# Fitting a minibinder to an anti-sigma factor antagonist

The starting design is a 69-residue minibinder that lays its second and third helices against a mostly helical face of an anti-sigma factor antagonist from Conexibacter.

The target, possibly one domain of the protein: MTIEHDIGNAHDGPFGLHAAKLGGTYRMRLRGEFDLAAVETVEDALARAFDGDTQLLEIDLGQLTFLDSSGLRTILEARDRAASSGVRLRLVRGIEPVQRVFAITGLEASLPFADEPCG

The starting binder: SRRERVEELAEHIEENPEVYFQFFLEARNDRLANIFLAYRRDGADDDEVREEYLDLLEEHYGEIERALQ

Predicted structure:
């Protein structure tokens, strides 16, 4: 059984995060609007992911409704930290408006998007 | 003119969006990064978005030019 730590509540807020670790996989599921207000919450979860024995970090964007430059910078920093820490990174694709942010910046091809969630 | 140079920079950025956008993020210029996203999304058809983008490029012109040379 995986110990799960919810940092945010998705019901009434603009942003929520559900994190879980199973073996060497740390999965972060993001919900709602990923902008400046959400950055500290996501950074705290990332710090826990990198402070442990994580082998695969999965960030699931499937329930995001909005992503701006602050959210995108946080994701790019996670990529850089994963690479320097020897942690594999996987991103689960978001809905079309979220994916368009990656496409219009030219970053979609350079990020490790997967076709389906890590099972 | 100064404005013409800024418009030329904007065209160059459109040809290399990933490089310049990453620079905006690394410099932590969130206003410029977010207005760039809006500009790319709307295709420069929104005069207010275009003017704000060009104004911010002009404001940071020397910084951008130095950082990328």
């Amino acid at each position: 059984m995986t110990i799960e730590h919810d940092i945010g509540n998705a019901h009434d807020g603009p942003f929520g995060l559900h994190a879980a670790k199973l073996g060497g996989t740390y999965r972060m599921r993001l919900r709602g609007e990923f902008d400046l207000a959400a950055v500290e919450t996501v950074e705290d979860a990332l710090a826990r992911a990198f402070d442990g024995d994580t082998q695969l970090l999965e960030i699931d964007l499937g329930q995001l409704t909005f992503l701006d430059s602050s959210g995108l910078r946080t994701i790019l920093e996670a990529r850089d930290r994963a690479a320097s820490s020897g942690v594999r990174l996987r991103l689960v694709r978001g809905i079309e408006p979220v994916q368009r942010v990656f496409a219009i910046t030219g970053l979609e091809a350079s990020l490790p998007f997967a076709d389906e969630p890590c099972g | 003119s100064r404005r013409e140079r800024v418009e030329e920079l904007a065209e160059h950025i459109e040809e290399n969006p990933e490089v310049y956008f990453q620079f905006f993020l690394e410099a932590r210029n969130d206003r410029l990064a977010n207005i760039f996203l809006a500009y790319r999304r709307d295709g420069a058809d929104d005069d207010e978005v275009r003017e704000e983008y060009l104004d911010l490029l002009e404001e940071h012109y020397g910084e951008i030019e130095r950082a990328l040379q």

On binder helix 2, Phe21 rests against a patch that includes the target's Leu72 and Leu107. On helix 3, Asn34 hydrogen-bonds to target Ser69, while Leu37 and Arg40 meet target Ile104.

All structures and binding changes here are computed predictions, not measurements. Each step mutates the best design so far, and only improvements carry forward.

## Step 1

Binder Arg28 sits near the target's like-charged Arg73, Asp30 and Ala33 graze its Ser69, and Arg41 makes a backbone hydrogen bond with its Arg100. Do leucine in place of Arg28, glutamate in place of Asp30, glutamine in place of Ala33 and aspartate in place of Arg41 hurt binding?

Yes, predicted binding falls. No reliable pose emerges, so contacts cannot show which mutation is responsible.

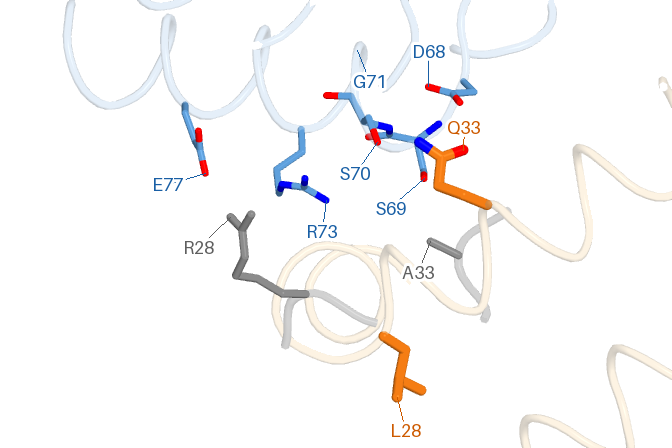
Glutamine for Ala33 and leucine for Arg28 are overlaid on the earlier pose near target Ser69 and Arg73, with old side chains gray, new ones orange and target residues blue. Here and below, any dashes link polar atoms that lie close in one sampled model; the text follows the consensus of the predictions, so the two can differ.

## Step 2

Binder Pro17 brushes target Thr105, Glu18 hydrogen-bonds to target Thr105 and Ser110, and Phe21 and Leu37 cover hydrophobic surface. Is a variant with alanine in place of both Pro17 and Leu37, glutamine in place of Glu18 and leucine in place of Phe21 affinity-enhancing, affinity-reducing or neutral?

It is predicted to be affinity-reducing, and its placement is uncertain. Shrinking two hydrophobic side chains may leave gaps, though neither is tested alone.

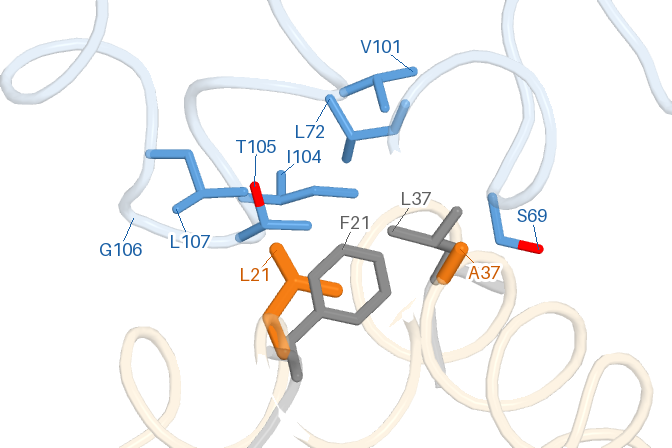
Alanine for Leu37 and leucine for Phe21 are overlaid on the earlier pose near target Leu72, Val101 and Leu107.

## Step 3

Binder Leu25 leans on the target's Ser69 and Arg73, and Asn34 hydrogen-bonds to that serine's backbone and side chain. Do valine in place of Leu25 and aspartate in place of Asn34 impair binding?

No, modelled binding is left intact, and the starting design stays. Val25 still touches the arginine and Asp34 still bonds to the serine, which apparently suffices.

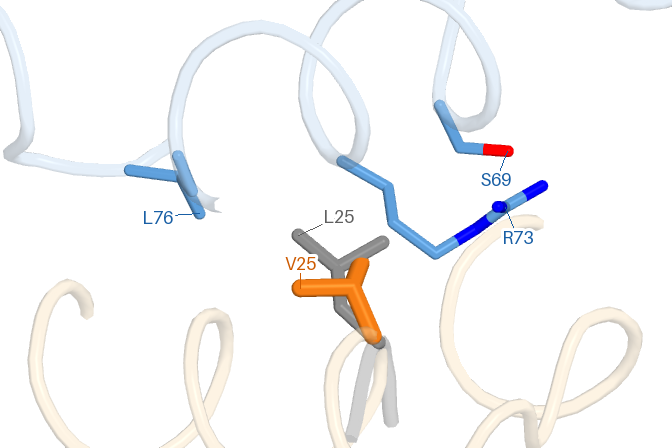
Valine replaces Leu25 near target Ser69, Arg73 and Leu76.

## Step 4

Binder Arg41 has a backbone hydrogen bond with target Arg100. What does alanine in place of Arg41 do to the interaction?

Nothing notable is predicted, and the mutation is not kept. Ala41 only skims target Ile104, and binder Glu18 loses target Leu107 and Ser110, so the lost contacts seem dispensable here.

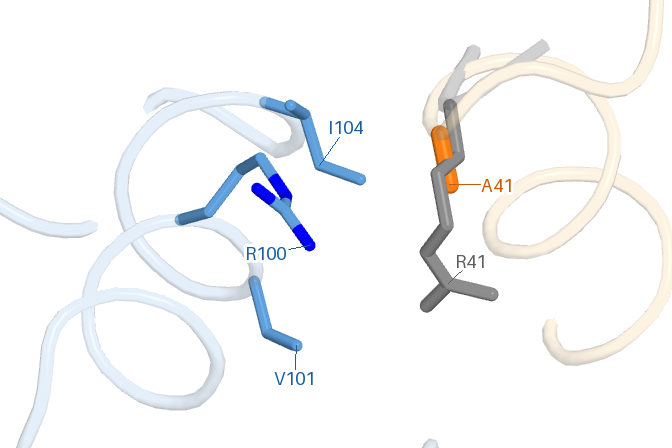
Alanine replaces Arg41 near target Arg100, Val101 and Ile104.

## Step 5

Binder Leu37 lies against the target's Asp68, Ser69, Val101 and Ile104. Does isoleucine in place of Leu37 favor binding or disfavor it?

It strongly favors predicted binding and carries forward. Ile37 contacts target Val101 and Thr105. Elsewhere, binder Leu25 gains a backbone hydrogen bond with target Arg73 and binder Asp30 bonds to target Ser69, while Glu18 loses its backbone bond to the target. Isoleucine branches closer to the backbone than leucine, which may seat the helix better.

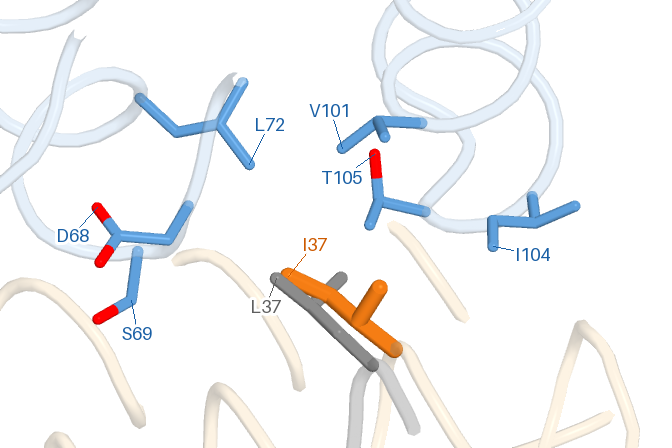
Isoleucine replaces Leu37 near target Val101, Ile104 and Thr105.

## Step 6

Binder Leu25 now touches the target's Ser69, Leu72 and Arg73, with binder Arg28 near that arginine. How would binding shift with aspartate in place of Leu25 and glutamate in place of Arg28?

It is expected to weaken greatly, and no dependable pose remains. Acids look like natural partners for arginine, but burying a charge where leucine sits may cost more than the attraction repays.

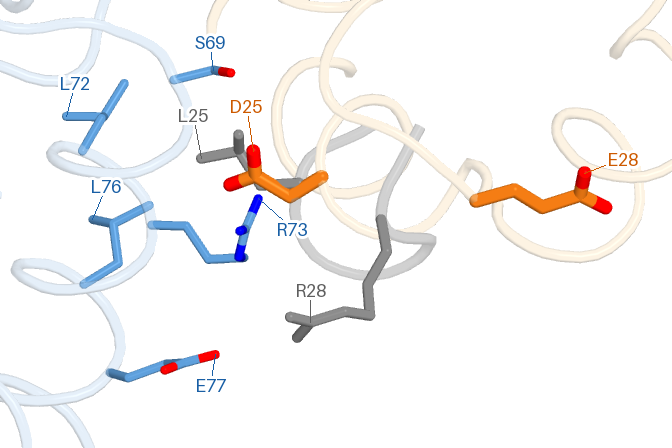
Aspartate replaces Leu25 and glutamate replaces Arg28 near target Leu72, Arg73 and Glu77.

## Step 7

Binder Asp30 hydrogen-bonds to target Ser69 and forms a salt bridge with target Arg73. Does leucine in place of Asp30 hurt binding?

Yes, predicted binding drops sharply. Leu30 hardly reaches the target's Ser69 and Ser70, and helix 2 loses some packing against target Leu72 and Leu76. Leucine can supply neither polar interaction, which probably explains the loss.

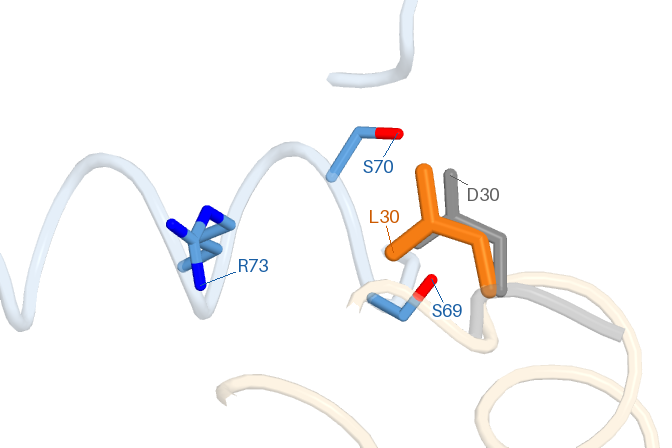
Leucine replaces Asp30 near target Ser69, Ser70 and Arg73.

## Step 8

Binder Ser1, His12, Glu14 and Gly62 have no lasting contact with the target. Do proline in place of Ser1, arginine in place of His12, serine in place of Glu14 and glutamate in place of Gly62 enhance affinity, reduce it or leave it alone?

They enhance predicted affinity, and all four are kept. None engages the target, but binder Pro17 now rests on target Thr105, and Glu18 regains its backbone bond to that threonine. The cause is unclear, although replacing a helical glycine might steady the fold.

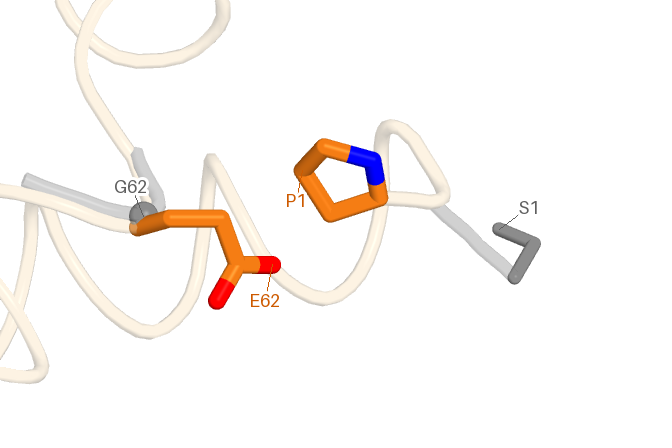
Proline replaces Ser1 and glutamate replaces Gly62, with the old binder overlaid on the new pose.

## Step 9

Binder Pro17 sits on target Thr105, while Ala33 only grazes target Ser69. Do threonine in place of Pro17 and glutamine in place of Ala33 impair binding?

Yes, computed binding is badly impaired, with no trustworthy pose. Proline's rigid ring may position helix 2, or glutamine may crowd the interface.

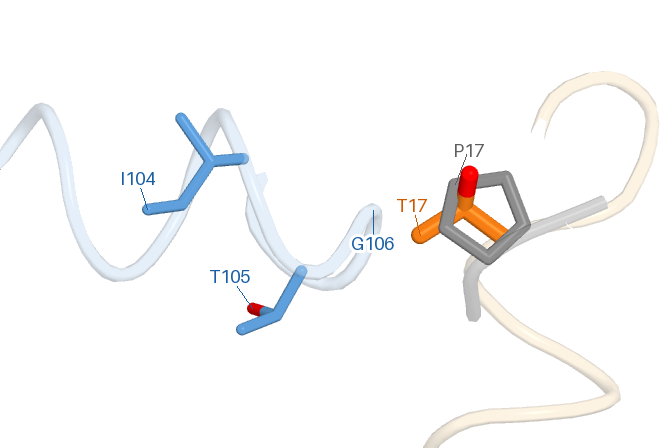
Threonine replaces Pro17 near target Ile104, Thr105 and Gly106.

## Step 10

Binder Asn34 hydrogen-bonds to target Ser69, whereas Asp42 has no regular target partner. What do lysine in place of Asn34 and tyrosine in place of Asp42 do to the interaction?

They loosen the modelled interaction greatly, leaving the pose unresolved. Aspartate is tolerated at position 34 in step 3, so the site may suit a short hydrogen-bond acceptor better than a long cation. The tyrosine could also contribute.

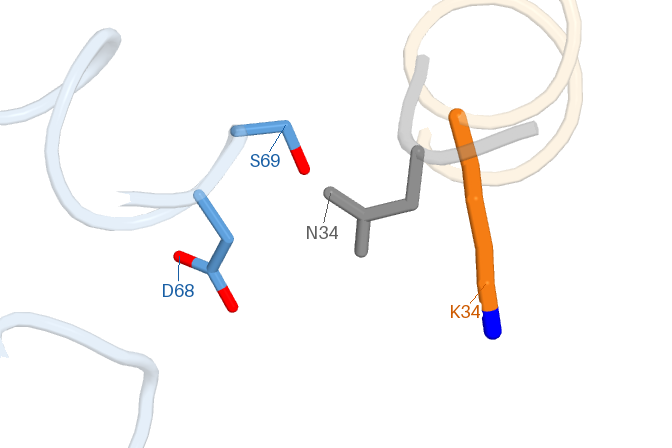
Lysine replaces Asn34 near target Asp68 and Ser69.

## Step 11

Binder Arg40 lies along target Ile104 and hydrogen-bonds to its backbone. Does leucine in place of Arg40 favor binding or disfavor it?

It strongly disfavors predicted binding. Leu40 keeps the packing but not the hydrogen bond, and binder Asp30 loses its bond to target Ser69. Hydrophobic contact alone appears insufficient.

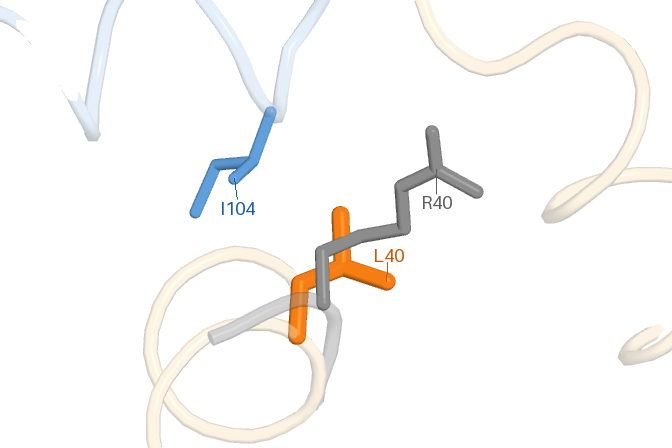
Leucine replaces Arg40 beside target Ile104.

## Step 12

Binder Leu25 and Arg28 touch target Arg73, and Arg28 now pairs with target Glu77. Binder Ile37 meets target Asp68 and Val101, while Arg40 holds target Ile104. How would binding shift with phenylalanine in place of Leu25, leucine in place of Ile37 and histidine in place of both Arg28 and Arg40?

It is expected to weaken greatly. Phe25 reaches target Leu76, but the histidines lose the salt bridge and the backbone hydrogen bond. The binder shifts, shedding contacts with target Thr105 and Gly106. These losses, along with undoing step 5, plausibly outweigh the added packing.

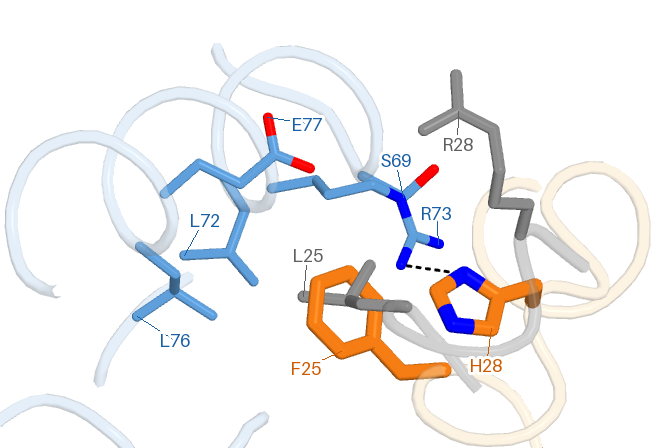
Phenylalanine replaces Leu25 and histidine replaces Arg28 near target Arg73, Leu76 and Glu77.

## Step 13

Binder Glu18 and Phe36 both contact target Thr105, while Ile37 and Arg40 meet target Val101 and Ile104, respectively. Do arginine in place of Glu18, leucine in place of both Phe36 and Ile37, and tyrosine in place of Arg40 hurt binding?

Yes, predicted binding suffers heavily, despite new contacts from binder Gln22 and Arg41. Arg18 and Tyr40 lack their predecessors' hydrogen bonds, and Leu36 loses touch with the target. Steps 5 and 11 cast suspicion on positions 37 and 40, without isolating either here.

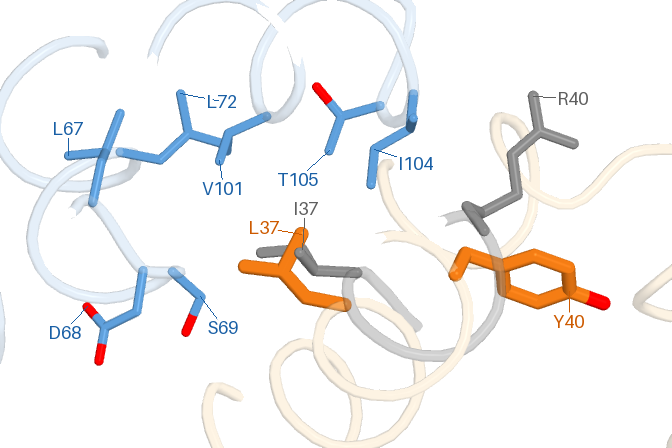
Leucine replaces Ile37 and tyrosine replaces Arg40 near target Asp68, Val101 and Ile104.

## Step 14

Binder Arg28 and Asp30 form salt bridges with target Glu77 and Arg73, respectively, while binder Ala33 and Arg41 make only glancing contact. Is a variant with asparagine in place of Arg28, tyrosine in place of Asp30, leucine in place of Ala33 and lysine in place of Arg41 affinity-enhancing, affinity-reducing or neutral?

It is computed to be strongly affinity-reducing, with no settled pose. Removing both bridging charges is a plausible cause, consistent with step 7.

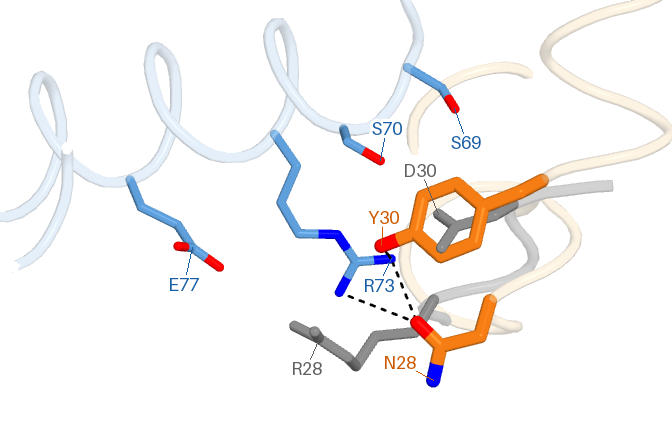
Tyrosine replaces Asp30 and asparagine replaces Arg28 near target Ser69, Arg73 and Glu77.

## Step 15

Binder Arg40 still grips both the side chain and backbone of target Ile104. Does valine in place of Arg40 impair binding?

Yes, predicted binding is severely impaired. Val40 touches the isoleucine, but binder Asp30 again loses its bond to target Ser69, and Leu25 leaves target Leu72. As with leucine, the missing hydrogen-bond donor is the likely reason.

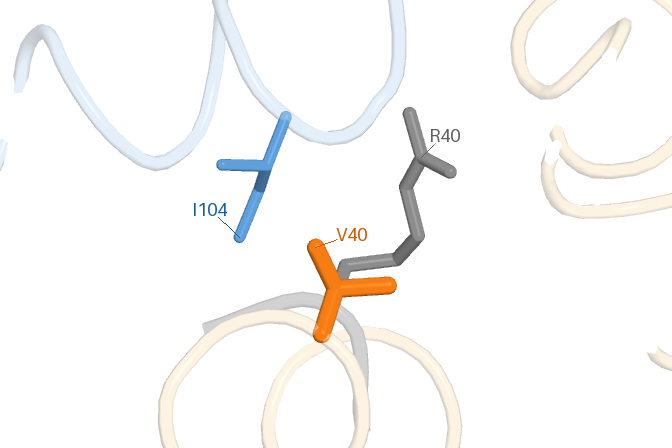
Valine replaces Arg40 beside target Ile104.

## Step 16

Binder Glu18 bonds to target Ser110 and, backbone to backbone, to target Thr105. Binder Gln22 rests on target Leu76 and Leu107. What do arginine in place of Glu18 and glutamate in place of Gln22 do to the interaction?

They tighten the predicted interaction, and both are kept. Arg18 gives up the serine but retains the backbone bond. Glu22 preserves the packing and adds a salt bridge to target Arg79, which may explain the gain, though neither mutation is tested alone.

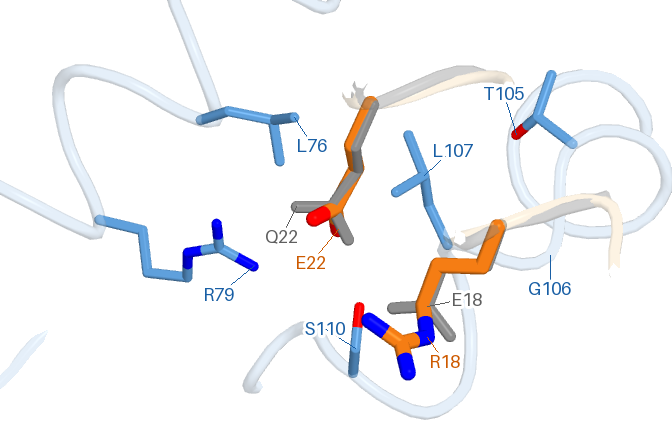
Arginine replaces Glu18 and glutamate replaces Gln22 near target Arg79, Thr105 and Leu107.

## What this target wants

The best design overall combines steps 5, 8 and 16 and is predicted, with a confident interface, to bind far better than the start: PRRERVEELAERISENPRVYFEFFLEARNDRLANIFIAYRRDGADDDEVREEYLDLLEEHYEEIERALQ

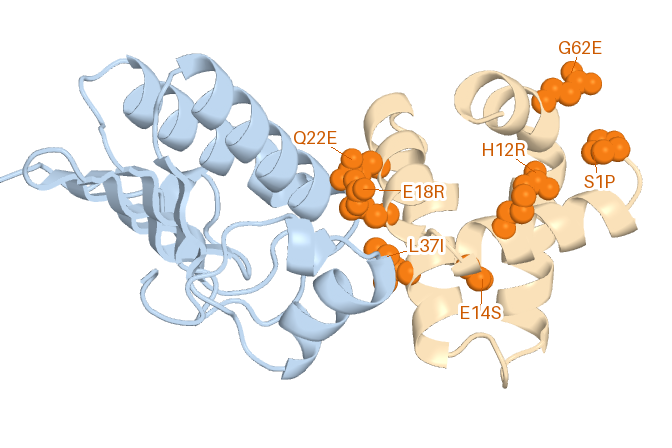
The final complex shows the target in pale blue and the binder in pale orange, with side chains changed from the start as orange spheres.

The predictions favor a hydrophobic center, with binder Phe21 and Leu25 covering the patch formed by target Leu72, Leu76 and Leu107, and isoleucine rather than leucine at position 37 against target Val101.

Around it, they favor matched polar partners. Single mutations support binder Asp30, facing target Ser69 and Arg73, and binder Arg40, reaching the backbone of target Ile104. Combined mutations suggest, less firmly, proline at binder position 17, glutamate at 22, arginine at 28, a small residue at 33 and a short hydrogen-bonding one at 34. Position 18 can bond through its backbone with either charge, and position 41 tolerates alanine.

The predictions argue against trading binder Asp30 or Arg40 for hydrophobic side chains and, more tentatively, against a charge at 25 or a long cation at 34.